Q: How can a nanobody grip a site that mixes charged side chains, hydrophobic patches and exposed backbone across helices and strands? The target is a VRR-NUC domain-containing protein from Mycobacteriales.

Target sequence: MDFAMRYDRWYRPWATLFGLGPKWTTIRVVDDILDVKHGWAFCIDVPLKDIKSARLICERPFALGVHPMGDAWLVNGSRHGIVELKFARPVTSKTAKLWAGTWAEVRCLYISLTEPDGFIGALKSRI

Starting nanobody: EVQLVESGGGLVQPGGSLRLSCAASGFTFSRYWMGWFRQAPGQEREFVAWISSKSGSTYYSDSAKGRFTISRDNAKNTVYLQMNSLKPEDTGVYFCAKDNENNALDPDEYSWGQGTQVTVSS

Structure prediction before any mutation:
Amino acid sequence: MDFAMRYDRWYRPWATLFGLGPKWTTIRVVDDILDVKHGWAFCIDVPLKDIKSARLICERPFALGVHPMGDAWLVNGSRHGIVELKFARPVTSKTAKLWAGTWAEVRCLYISLTEPDGFIGALKSRI
Amino acid sequence: EVQLVESGGGLVQPGGSLRLSCAASGFTFSRYWMGWFRQAPGQEREFVAWISSKSGSTYYSDSAKGRFTISRDNAKNTVYLQMNSLKPEDTGVYFCAKDNENNALDPDEYSWGQGTQVTVSS
Repeated sequence: MDFAMRYDRWYRPWATLFGLGPKWTTIRVVDDILDVKHGWAFCIDVPLKDIKSARLICERPFALGVHPMGDAWLVNGSRHGIVELKFARPVTSKTAKLWAGTWAEVRCLYISLTEPDGFIGALKSRI
Repeated sequence: EVQLVESGGGLVQPGGSLRLSCAASGFTFSRYWMGWFRQAPGQEREFVAWISSKSGSTYYSDSAKGRFTISRDNAKNTVYLQMNSLKPEDTGVYFCAKDNENNALDPDEYSWGQGTQVTVSS
């Protein structure tokens, strides 16, 4: 089951140029695993049972792309359609960009989606 | 003091239809996802259907797709489950569920009704 990241129209061409466009971005639910890949910049696999909550938020982040905020991560192409995923326990990102061999521990993930309710519904249907 | 009261259950023959209702009170109904779950004797409570708060989008389990329809009436604070083409496997207690403000994915975080019995007997 595949979902599309939402991109602001002015940003999408730039994201595509730098390898972060829709072609290289996967948001997929398969075998009770949520797989999120955003080009070269972010990759995480989360068991669905480790997802505590998923909600569409009203807040609009000012940043686009991949932005750590402690153990919360913003992975978005748009300021709109933001779904907040809270995890019951930290999930290690598979993107090994951290200095000194440490992996990012993710407790909360913010992603922009073209159909946020459809994504939330798919998660709630598999529990 | 969230209250969810299910009604409309009963005994029906295979291939029959039932319409369940869930009357809700004690919260702002239109702000929350509402759902239906069922529990057969000796089994875990299982998902049947969700309806979203804003768009009214509907989501179904594989066993419910094409046979069941969830709907809501925000003016009456009521969520419905229309069940058609009922099978003996659909027998169980049907529970109305209210999701919390955080859209929890853990059934322990939902508010639950008392349930209404549905029996499909040949």

A: It has to cover nonpolar surface while giving partners to the polar groups it buries. All structures and outcomes here are computed predictions about the interface, not measurements. Numbering is sequential along each chain, and each step is compared with the reference, the best design so far.

Q: Sort N102V, in CDR3, into one of three bins: stronger binder, weaker binder, or no change.

A: No predicted change, so the reference stays. The asparagine only grazes target S53, A54 and R55. Valine's backbone hydrogen-bonds to target S53, but binder N103 loses its backbone pairing with target A54, so the effects may cancel.

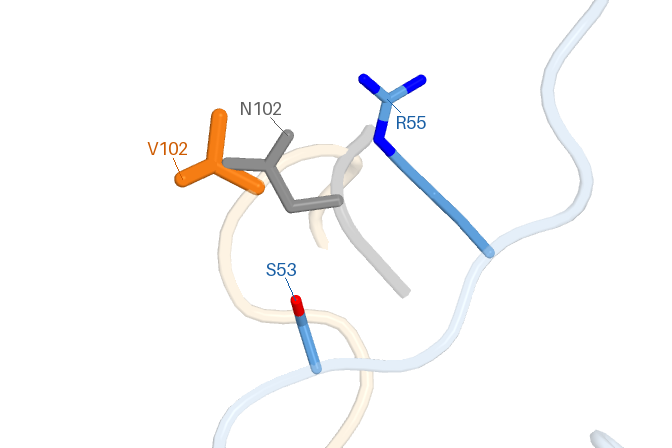
N102V beside target S53 and R55, with the old side chain gray, the new one orange and target residues blue. Here and below, any dashes link polar atoms that lie close in one sampled model; the description keeps to bonds found in a majority of the models.

Q: Does Y59F, in CDR2, make the binder less effective?

A: No, it is predicted to be more effective, and becomes the reference. The ring still rests on target helix residues G118 and G121, while hydrogen bonds to the backbone of target D117 and G118 disappear. Burying the hydroxyl may cost more than those bonds repay.

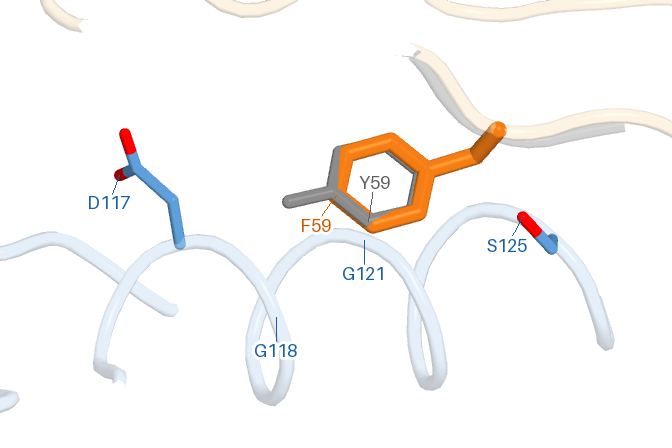
Y59F with target D117, G118, G121 and S125.

Q: Give a verdict on N103Y, in CDR3: tighter, looser, or the same?

A: Tighter in the prediction, and it is carried forward. Asparagine bonds to the backbone of target A54 and touches R55, whereas tyrosine lies against target K52. A broad ring may bury more surface, though these contacts alone do not explain the gain.

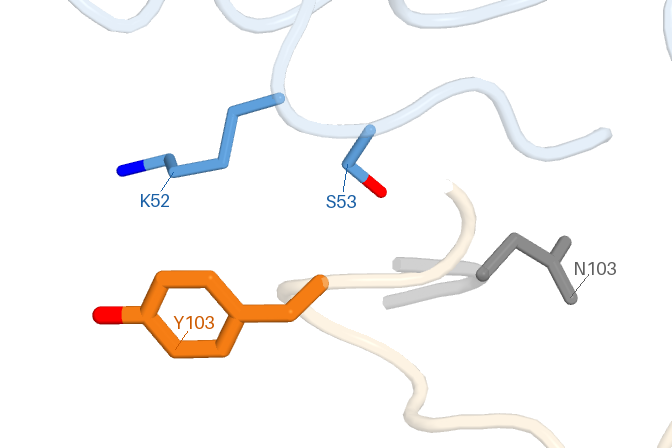
N103Y near target K52 and S53, with the old binder laid onto the new pose.

Q: Gain, loss or no change from N102D/L105R, both in CDR3?

A: A predicted gain, and both join the reference. Position 102 trades a hydrogen bond to target K86 for backbone pairing with A54, hydrogen bonds to the L56 backbone and K124, and contact with R55 and I120. Arginine at 105 keeps leucine's backbone pairing with target K52 and its packing against I51 and K52. It leaves target S53, L123, K124 and I127, and bonds to the K49 backbone. Binder Y103 also settles against target I51 and S53. This step cannot divide the credit between the mutations.

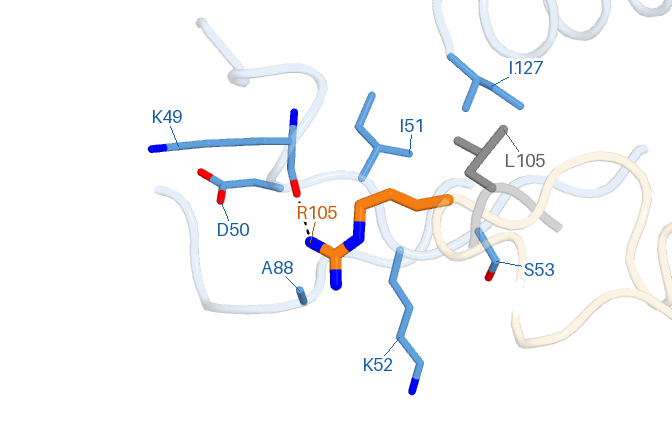
L105R among target K49, I51, K52, S53 and I127.

Q: Which bin for A104W, in CDR3: stronger, weaker, or no change?

A: Much weaker, as modelled, so alanine stays. Alanine only brushes target K52 and S53, while tryptophan reaches S53, A54, L123, K124 and I127. However, binder D102 loses its pairing with target A54 and its contact with R55. The bulky ring probably gains its place at the neighbouring residues' expense.

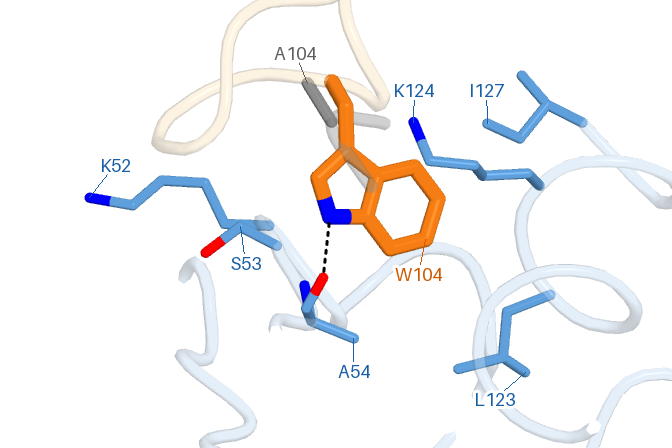
A104W with target S53, A54, L123, K124 and I127.

Q: Does R105V render the binder less effective?

A: Yes, far less by prediction, and it is dropped. Valine keeps the backbone pairing with target K52 and touches L123 and K124, but loses the K49 contacts. A short, branched side chain can neither reach that backbone nor donate a hydrogen bond, which may explain the loss.

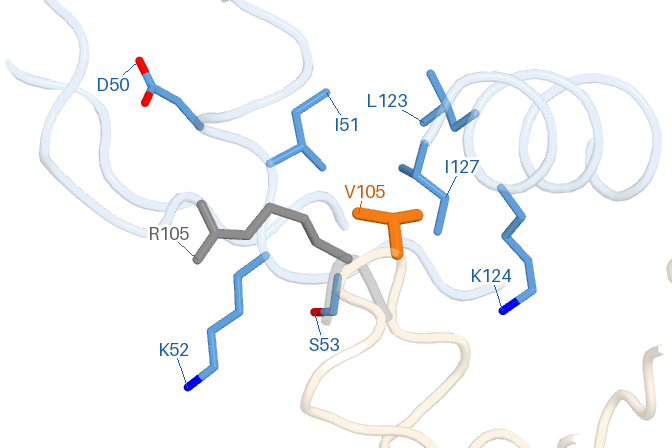
R105V with target I51, K52, L123 and K124.

Q: Tighter, looser, or the same with Y110N, late in CDR3?

A: Looser, as computed, so tyrosine remains. It only skims target I127, and asparagine makes no lasting contact. Binder R105 also slips off target I51, so the ring might support the loop's shape, but the direct contacts explain little.

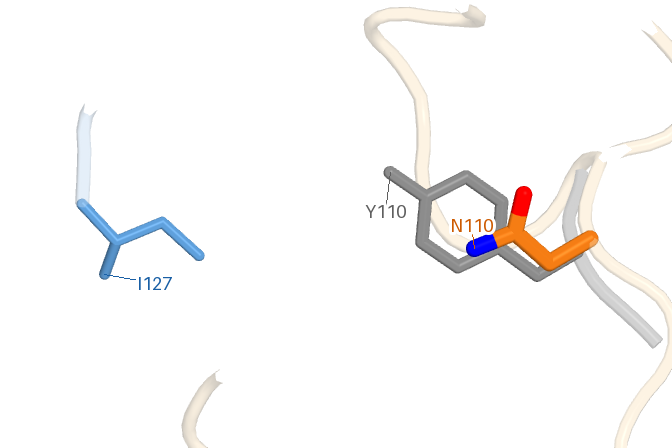
Y110N near target I127.

Q: Gain, loss or no change from D102W/Y110L?

A: A large predicted loss, and neither is kept. Tryptophan leans on target R55 and K86, without aspartate's hydrogen bonds to A54, L56 and K124. Leucine loses the faint touch on target I127, and binder Y103 stops pairing with target A54. Disrupted strand pairing is a plausible cause, though either mutation could contribute.

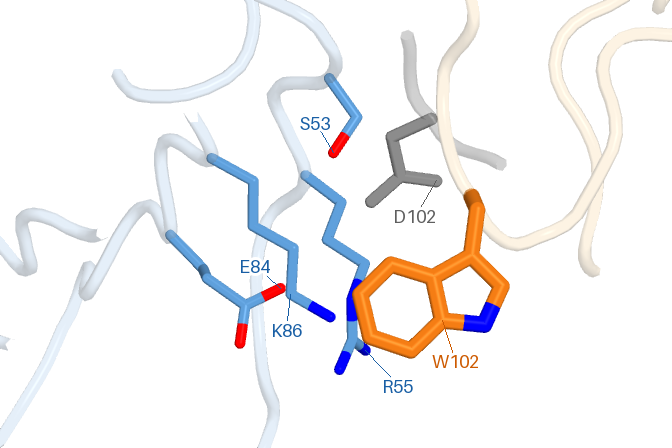
D102W near target S53, R55, E84 and K86, with the old binder laid onto the new pose.

Q: Where does W33F, in CDR1, belong: stronger, weaker, or unchanged?

A: Weaker in the model, so the reference holds. Tryptophan spans target D117, I120, G121 and K124, while phenylalanine reaches only I120 and K124. The smaller ring seems to cover too little of the helix.

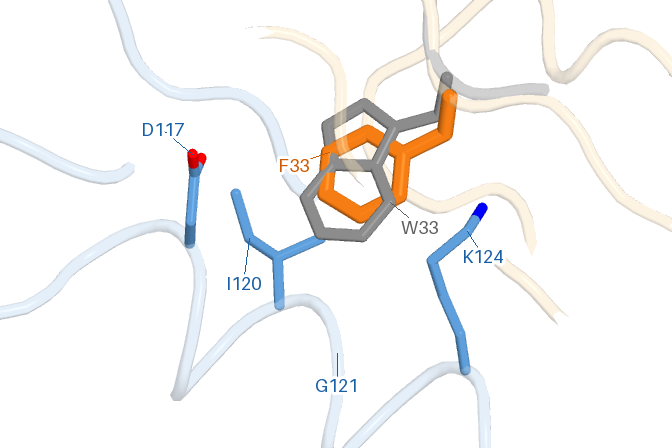
W33F with target D117, I120, G121 and K124.

Q: Is the binder less effective with F59Y/R105L?

A: Yes, it is predicted to be far less effective, and both reversions are discarded. Tyrosine regains a bond to the backbone of target D117. Leucine exchanges target K49 for S53, A54, L123 and K124, and binder D102 loses its pairing with target A54. The result agrees with the earlier steps at these positions, without isolating either mutation.

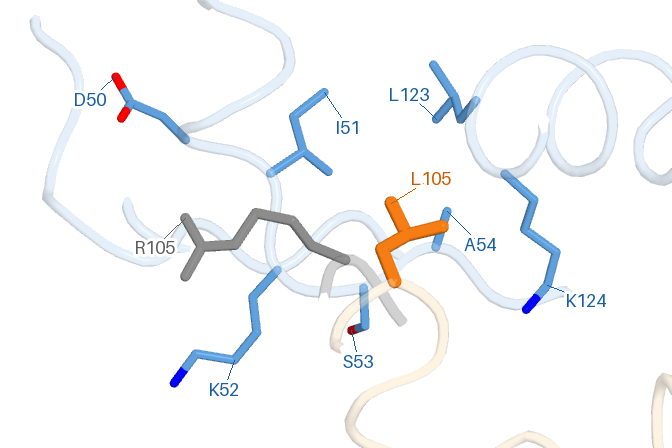
R105L with target I51, K52, S53, A54, L123 and K124.

Q: What is the verdict on S52H, in CDR2: tighter, looser, or the same?

A: Looser by prediction, so serine stays. Histidine still touches target D117 but loses serine's hydrogen bond to it, and binder W33 loses contact with that aspartate. A small hydroxyl probably suits the space beside the carboxylate better than a ring.

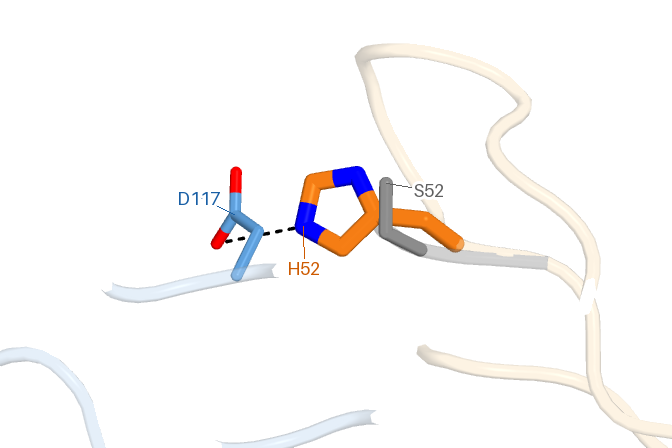
S52H beside target D117.

Q: Gain, loss or no change from S55R, also in CDR2?

A: No computed change, and it is not adopted. Serine hydrogen-bonds to target D117, which arginine hardly meets despite its opposite charge. Binder S57 picks up a bond to that aspartate, perhaps compensating.

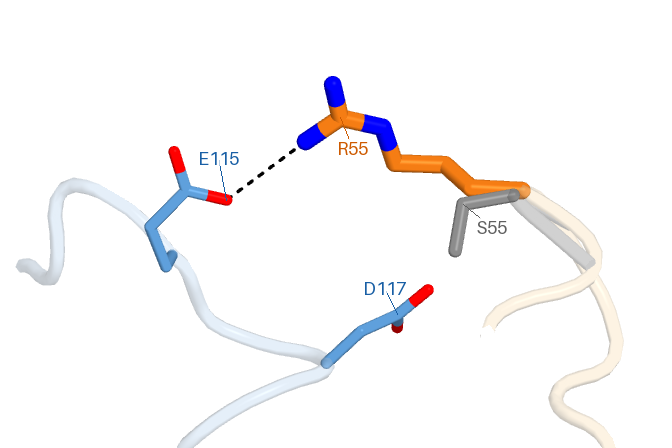
S55R near target E115 and D117.

Q: Sort Y103S: stronger, weaker, or no change.

A: Far weaker in the prediction, so tyrosine is retained. In the current reference it sits against target I51, S53, A54, L123 and K124 and pairs with the A54 backbone. Serine merely grazes target K52 and S53, and binder E101 loses its salt bridge to target R55. The ring appears to fill the space between strand and helix, steadying the loop.

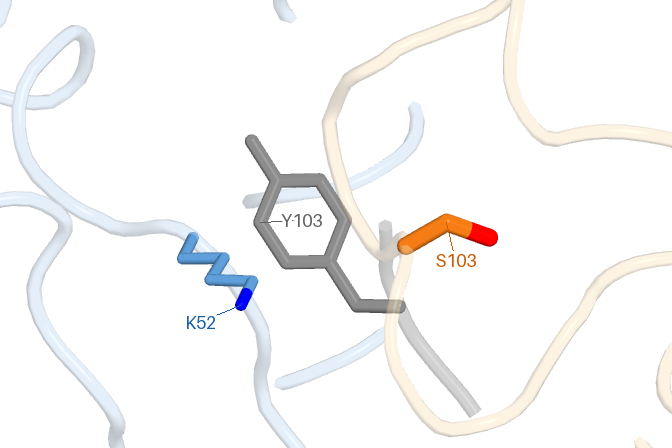
Y103S near target K52, with the old binder laid onto the new pose.

Q: Does D102Q leave the binder less effective?

A: Yes, much less as modelled, and aspartate stays. Glutamine keeps the bonds to target L56 and K124, but backbone pairing with A54 goes, as does the salt bridge from binder E101 to target R55. Aspartate's short reach and negative charge may together suit this spot between basic target residues.

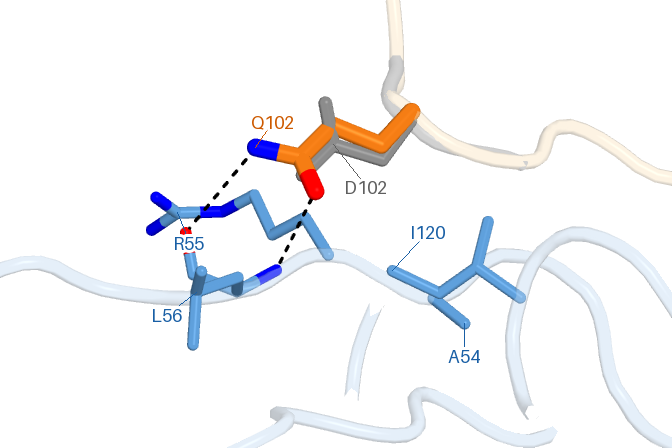
D102Q with target A54, R55, L56 and I120.

Q: Is binding tighter, looser, or the same with F59H?

A: About the same by prediction, so phenylalanine remains. Histidine keeps the contact with target G121 and loses G118. Glycines leave the helix surface open, and either compact, flat ring seems able to lie there.

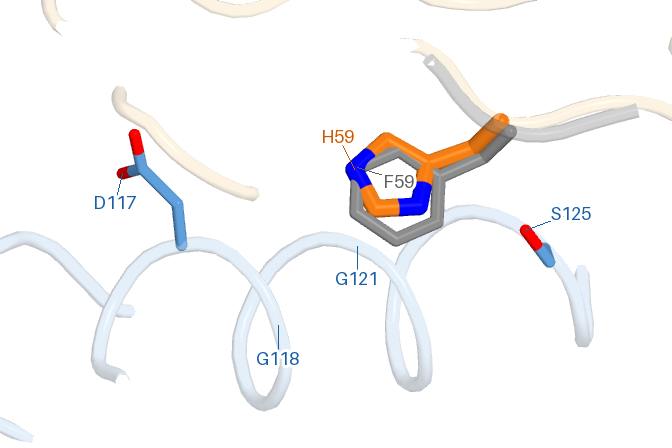
F59H with target D117, G118, G121 and S125.

Q: Gain, loss or no change from S52G/Y103S?

A: A large computed loss, leaving the reference unchanged. Glycine gives up the hold on target D117. Serine at 103 bonds to the backbone of target A54 but lacks the ring's packing. Y103S alone already does badly, so glycine's share is unclear.

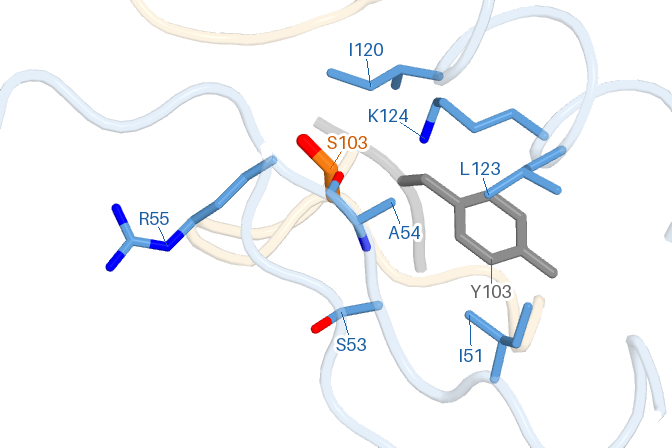
Y103S with target I51, S53, A54, L123 and K124.

Q: Which design is best overall?

A: The one carrying Y59F/N102D/N103Y/L105R. It is predicted to bind far better than the start, with a confidently modelled interface.

Its sequence: EVQLVESGGGLVQPGGSLRLSCAASGFTFSRYWMGWFRQAPGQEREFVAWISSKSGSTFYSDSAKGRFTISRDNAKNTVYLQMNSLKPEDTGVYFCAKDNEDYARDPDEYSWGQGTQVTVSS

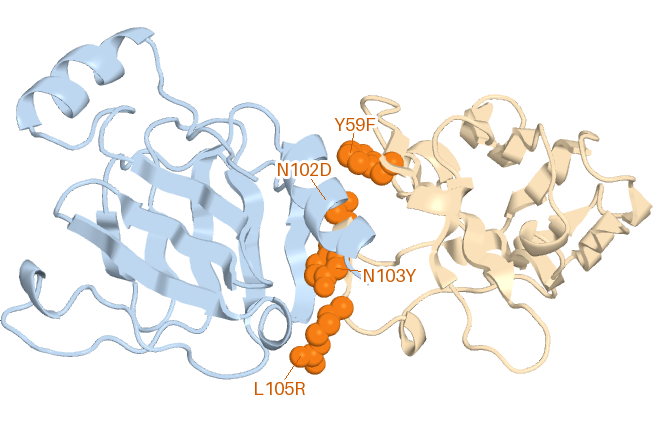
The whole final complex, with the target pale blue, the binder pale orange and side chains that differ from the start as orange spheres.

Q: What does this target want from a binder?

A: The predictions favor a CDR3 that pairs with the strand backbone at target K52 and A54. On the binder, that goes with aspartate at 102, a large ring such as tyrosine at 103, a small residue at 104, and arginine at 105 reaching the target K49 backbone. Binder D99 and E101 add salt bridges to target K124 and R55, respectively.

Along the target helix, they favor binder tryptophan at 33, phenylalanine or histidine at 59, and a small hydrogen-bond donor at 52 facing target D117. Binder position 55 tolerates arginine, while Y110 is worth keeping despite its slight contact.

They disfavor shrinking binder positions 33 or 103, adding bulk at 52, 102 or 104, restoring the hydroxyl at 59, and swapping R105 for an aliphatic residue. New contacts appear to be a poor trade when they cost the loop its backbone pairing.